A binder to this site on a Rhodobacterales metallophosphoesterase has to cover aromatic and aliphatic side chains while satisfying the charged residues and backbone groups scattered among them. Burying nonpolar surface is generally favorable, but burying a polar group without a partner carries a cost.

Target sequence: MNAAIIANFQACVSHDDDLWILGDFAFGRSDDVGQMESWFHSLPGRKHLIIGNHDDEAVISLPWQSVEYMTELEDGAFPLVLCHYPMITWNRARRGALQLFGHVHDQWPGSRNSVNVGVDQWGFRPVQLAEVQRRAAKLPVNKHWADVEHGNELE

Starting minibinder, 73 residues: MIRFRPGDGVRFRPTRAAVENARRFARYVEELLPELSGAERARVEELLEEYRRTGFLPWELSQHVMAVRARRQ

Predicted starting complex, target first:
Amino acid sequence: MNAAIIANFQACVSHDDDLWILGDFAFGRSDDVGQMESWFHSLPGRKHLIIGNHDDEAVISLPWQSVEYMTELEDGAFPLVLCHYPMITWNRARRGALQLFGHVHDQWPGSRNSVNVGVDQWGFRPVQLAEVQRRAAKLPVNKHWADVEHGNELE
Amino acid sequence: MIRFRPGDGVRFRPTRAAVENARRFARYVEELLPELSGAERARVEELLEEYRRTGFLPWELSQHVMAVRARRQ
């Protein structure tokens, strides 16, 4: 994370917002704990971590509002599943739950039902759910998701 | 990264680890109080009391911690 990204977040996120980071916060920079802590404290809002594969104990022990490997949220009545990794299926996938992930950076924007919310995909700014939903509507359905979620309907 | 506003109605439950990390951070801030004086110490004491009442760490505490760290460098 760098100063330009922090400035973007400070411009967009208020101190009352909940900011969810879907992993790889400090990219395993445990030998630079002071800088990592400075990045954490510079980000506005109540911060939540979904643990990624590069998040070590120094990252996990920061004063996050929540720390999980995977979580299920509802924005109003709209269900979400948050995980560092893109998933093939998830709880309530056939009932409209949107899966949000990071990990793959700029290599894949996701699909209609599962969307990459990494900063690489969003101009290095945080997103809101409405923006994610608008992009999802324009993305193709993942064939593997369709196979596992619609395969049982044929029987 | 995704953000939600307070009016969005998103609910979460703090994990035991997150509660313990917040308590550890609050204790670290309390240990800094002797290094603070005047209005800064009074403000940090107010923010710590808010944390104890609500269970949520006020974001402004981060700014005070950052100021202390900058002075030490």

All structures and binding outcomes here were computed, and none were measured.

In the starting model, the binder's N-terminal strand formed backbone hydrogen bonds with target Asp18, Trp20 and Val127. Its first helix lay along the target stretch from Ile60 to Ser66, and its third helix faced the target helix bearing Glu37 and His41. Each variant was made from the best design so far.

## Variant 1: P14F and F56E

Our model estimated that P14F with F56E diminished binding. Both positions lay in binder loops, where Pro14 had only grazed target Gln65 and Phe56 had rested against target Arg46 and Gln65. The variant could not be placed reliably, so neither replacement could be singled out, and the starting design was retained.

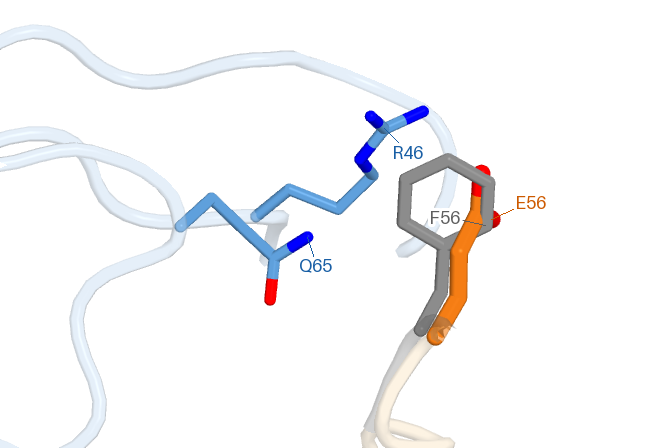
F56E beside target Arg46 and Gln65, with the old side chain gray, the new one orange and target residues blue. In every panel, a dashed line is a polar contact in that particular model; the text goes by what most predictions agree on, which may be fewer bonds.

## Variant 2: R3P and F4S

The predicted affinity of the R3P and F4S variant sank below that of the starting design. In the binder's strand, Arg3 had formed a salt bridge with target Asp17 and hydrogen bonds with Cys12, Val127 and Gln128, while Phe4 had contacted target Trp20, Asp75 and Leu80. No dependable complex emerged. Proline lacks both a charge and a backbone NH, and serine offers little nonpolar surface, so either could have loosened the strand.

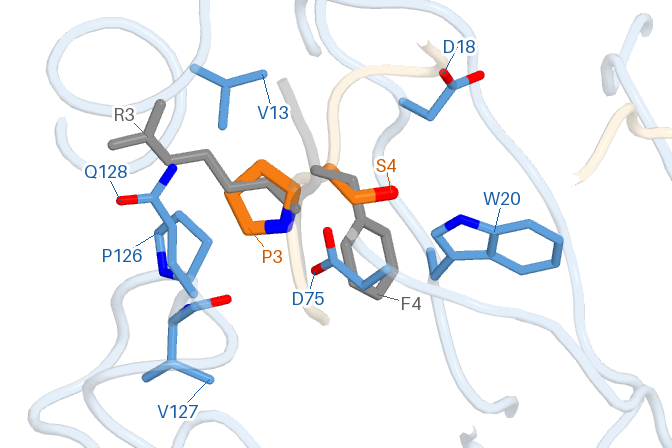
R3P and F4S with target residues including Asp18, Trp20, Val127 and Gln128.

## Variant 3: A22V and F56Q

A22V with F56Q was expected to leave binding about as it was. In the first helix, Val22 settled against target Pro63, which alanine had scarcely reached. Binder Gln56 hydrogen-bonded to target Arg46 but gave up the contact with Gln65, and binder Asn21 lost its hydrogen bond to target Leu62. Gains and losses may have cancelled, and neither replacement was kept.

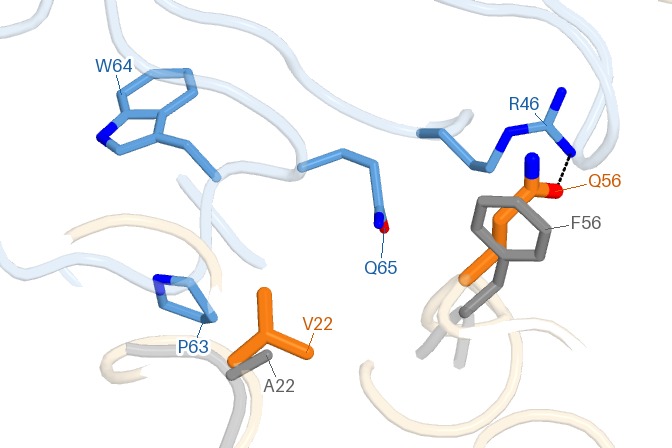
F56Q and A22V with target Arg46, Pro63, Trp64 and Gln65.

## Variant 4: R3W and F4N

R3W with F4N was predicted to leave the binder less able to bind the target. The pair removed the charge that had met target Asp17 and the ring that had lain against target Trp20, and no reliable binding mode was found. As in variant 2, both strand positions changed together, so their separate contributions remained unknown. The starting design stood.

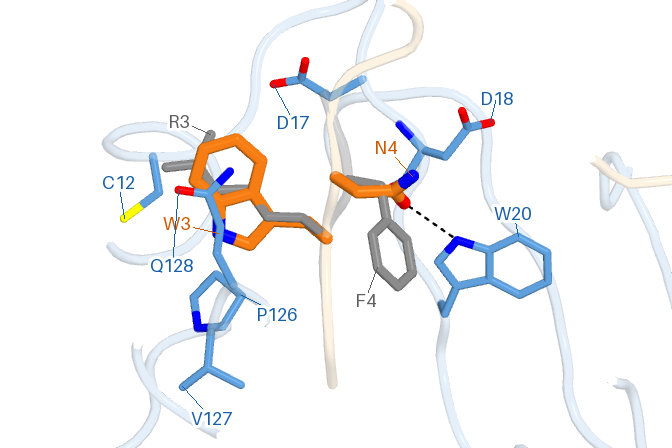
R3W and F4N with target residues including Cys12, Asp17, Trp20 and Gln128.

## Variant 5: F12Y and W59Y

Our model estimated that F12Y with W59Y boosted binding, and this became the best design so far. In a binder loop, Tyr12 preserved contacts with target Trp20, His48 and Gln65 but lost Arg46. In the third helix, Trp59 had touched and hydrogen-bonded to target His15 alone. Tyr59 lay against target His15, Leu43 and Pro44 and bonded instead to the backbone of His41 and Ser42. This broader engagement may explain the gain, although neither replacement was tested alone.

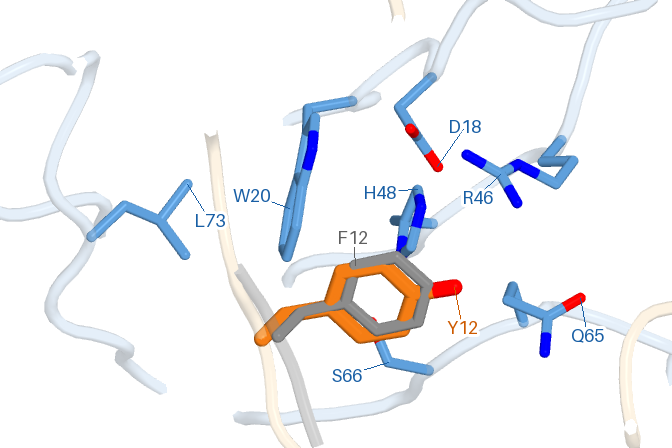
F12Y with target residues including Trp20, Arg46, His48 and Gln65.

## Variant 6: Y12F and M66L

With Y12F and M66L, modelled affinity probably stayed level with the best design so far. Binder Phe12 touched the same residues as tyrosine, suggesting that the hydroxyl was not essential. In the third helix, Leu66 added target Ser42 to methionine's contacts with Ser38 and His41. Binder Arg69 gained a hydrogen bond to target Gly34, while binder Tyr59 lost its bond to target His41. The pair was not adopted.

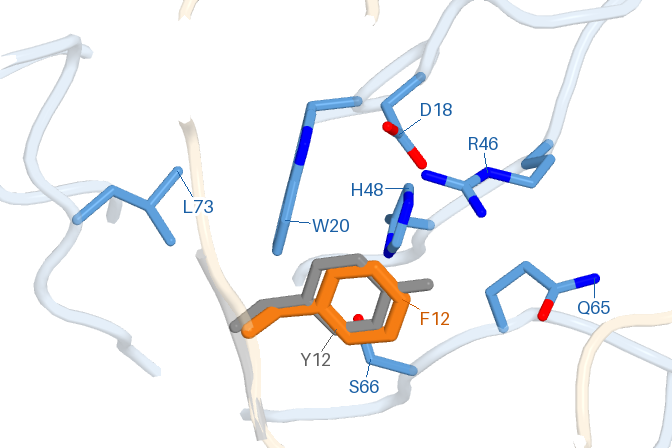
Y12F with target residues including Trp20, His48 and Gln65.

## Variant 7: S62Y

S62Y was expected to weaken binding greatly and was dropped. Ser62, in the binder's third helix, had nestled against target His41 and hydrogen-bonded to it. The tyrosine variant had no trustworthy placement, possibly because a bulky, rigid ring could not fit between the two helices.

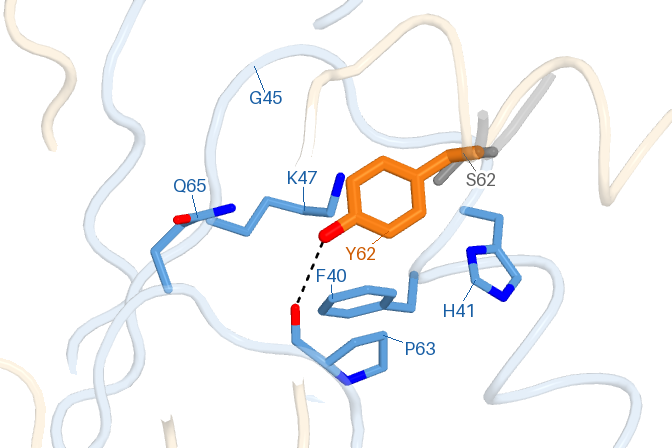
S62Y with target residues including Phe40, His41 and Lys47.

## Variant 8: R69L

R69L was predicted to leave the binder far less able to bind, and it too was dropped. Arg69, further along the third helix, had formed a salt bridge with target Glu37. No clear bound arrangement was obtained with leucine, and loss of that charge pairing was the simplest explanation.

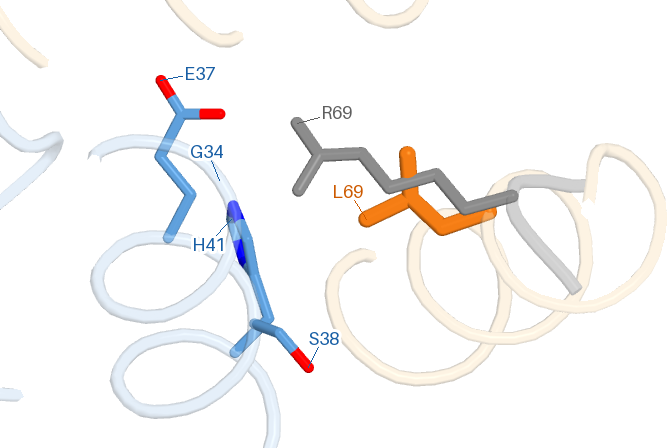
R69L with target Gly34, Glu37, Ser38 and His41.

## Variant 9: Y59W and S62E

Our model estimated that Y59W with S62E did not appreciably change binding. Binder Trp59 retained tyrosine's neighbors and hydrogen-bonded to the backbone of target His41 and Leu43. Binder Glu62 kept the hydrogen bond to target His41 and added a salt bridge with Lys47. Position 62 thus appeared to accept a longer, flexible polar side chain, at least alongside Trp59, but the pair was not carried forward.

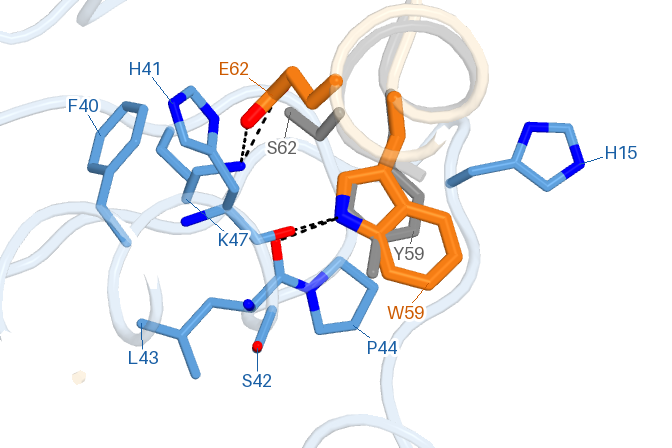
Y59W and S62E with target residues including His15, His41, Leu43 and Lys47.

## Variant 10: I2L

The I2L variant's computed affinity stayed about level with the best design so far. Like isoleucine, leucine at this strand position touched target Leu100 and Val127 and maintained the backbone hydrogen bond with Trp20. New contacts from binder Met1 and Arg3 to target Leu19 and Asp17, respectively, brought no evident benefit, and Ile2 was retained.

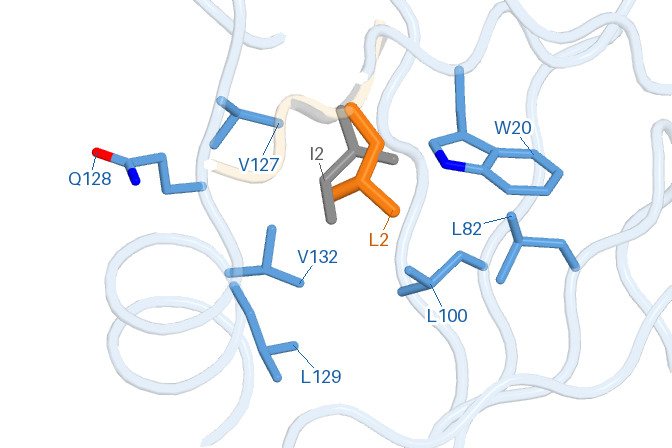
I2L with target residues including Trp20, Leu100 and Val127.

## Variant 11: I2L and A18M

I2L with A18M was expected to weaken binding severely, and neither was kept. Ala18, in the binder's first helix, had sat against target Ser66, and the variant could not be positioned with confidence. Because I2L alone had been tolerated, methionine was the likely cause, perhaps through crowding.

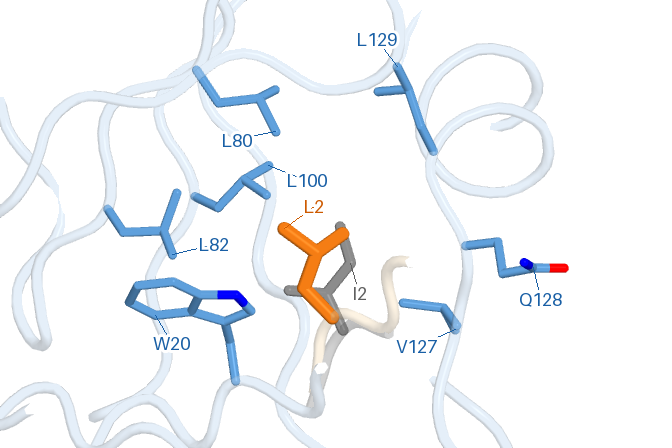
I2L with target residues including Trp20, Leu80, Leu100 and Val127.

## Variant 12: A18V

A18V was predicted to leave the binder much less able to bind and was set aside. Again, no convincing complex was obtained. Valine is only modestly larger than alanine, so both replacements at this position pointed to little room beside target Ser66. Valine's low helix propensity may also have contributed.

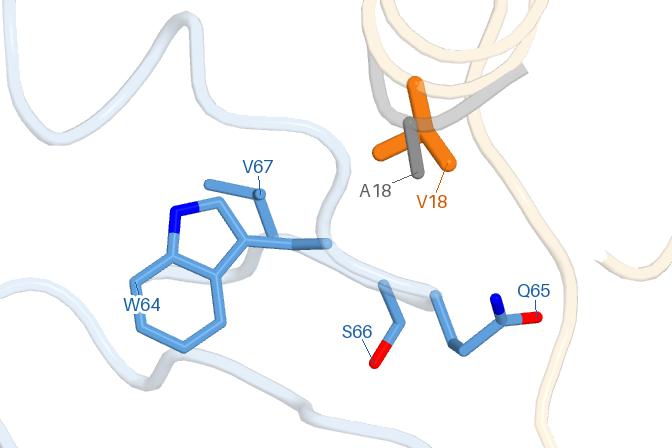
A18V with target Trp64, Gln65, Ser66 and Val67.

## Variant 13: F56L and M66L

Our model estimated that F56L with M66L strengthened binding, and both joined the best design so far. Binder Leu56 stayed against target Gln65 but lost Arg46, while binder Leu66 again added target Ser42. Binder Arg69 gained hydrogen bonds to target Ser38 and the Gly34 backbone. The third helix may have been better seated, but M66L had brought no net gain alongside Y12F, so the credit remained with the pair.

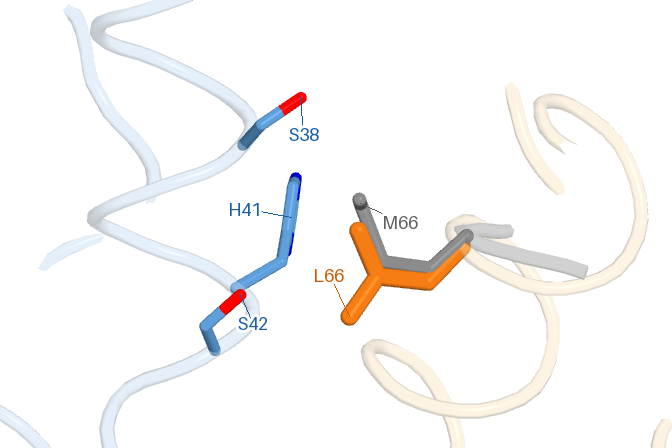
M66L with target Ser38, His41 and Ser42.

## Variant 14: A17V

The A17V variant's predicted affinity remained close to that of the best design so far. Ala17, in the binder's first helix, had made no lasting target contact, whereas valine reached target Val67. There seemed to be more room here than at position 18, but the replacement was not kept.

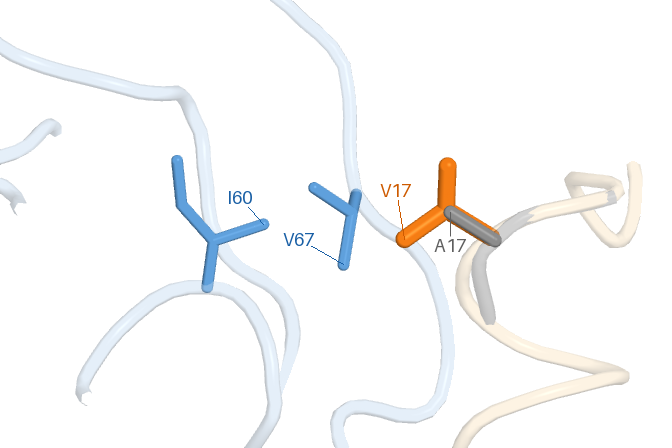
A17V with target Ile60 and Val67.

## Variant 15: H64K

H64K was expected to improve binding and was carried forward. Neither histidine nor lysine at this third-helix position touched the target consistently. Elsewhere, binder Arg69 gained contact with target Gly34, while binder Arg3, Tyr59 and Leu66 lost interactions with target Val13, His41 and Ser42, respectively. The contacts did not explain the improvement.

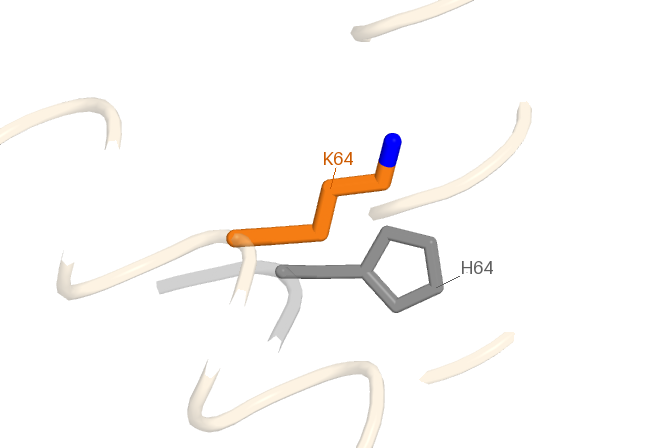
H64K, with no target residue close enough to be drawn.

## Variant 16: Y59L and L66H

Y59L with L66H was predicted to leave the binder far less able to bind, and neither was kept. Binder Tyr59 had touched target His15 and Pro44 and hydrogen-bonded to the Ser42 backbone, while binder Leu66 had rested on target Ser38 and His41. The variant's placement was uncertain. Losing the ring and its hydrogen-bond donor at 59, adding polarity at 66, or both could have been responsible.

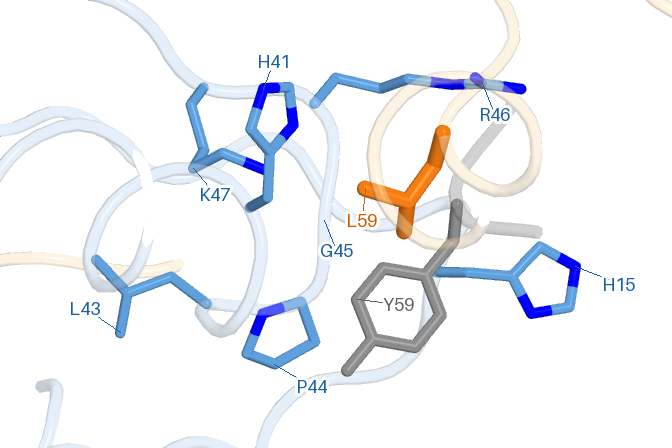
Y59L laid onto the earlier design's pose, with target residues including His15, His41 and Pro44.

## The final design

The overall best was variant 15, carrying F12Y, F56L, W59Y, H64K and M66L. It was predicted to bind far better than the starting design, and its interface was modelled with confidence.

Final sequence: MIRFRPGDGVRYRPTRAAVENARRFARYVEELLPELSGAERARVEELLEEYRRTGLLPYELSQKVLAVRARRQ

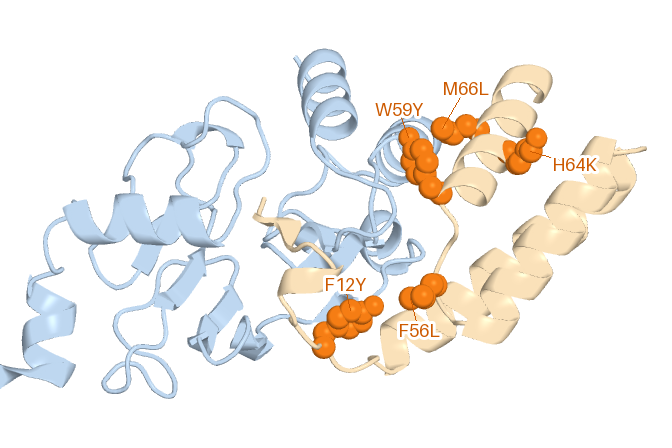
The final complex, with the target pale blue, the binder pale orange and side chains that differ from the start as orange spheres.

The predictions favored a binder strand with an aliphatic residue at position 2, Arg3 facing target Asp17, and Phe4 against target Trp20. Binder position 12 accepted phenylalanine or tyrosine, and position 18 favored alanine beside target Ser66. Along the third helix, they favored an aromatic hydrogen-bond donor at 59, a polar partner for target His41 at 62, and arginine at 69 for target Glu37. Leucines at binder positions 56 and 66 were favored together, and Lys64 was favored without steady target contact.

The predictions argued against enlarging binder Ala18, placing tyrosine at 62 or replacing Arg69 with leucine. They also disfavored the paired replacements tried at positions 3 and 4, as well as P14F with F56E and Y59L with L66H.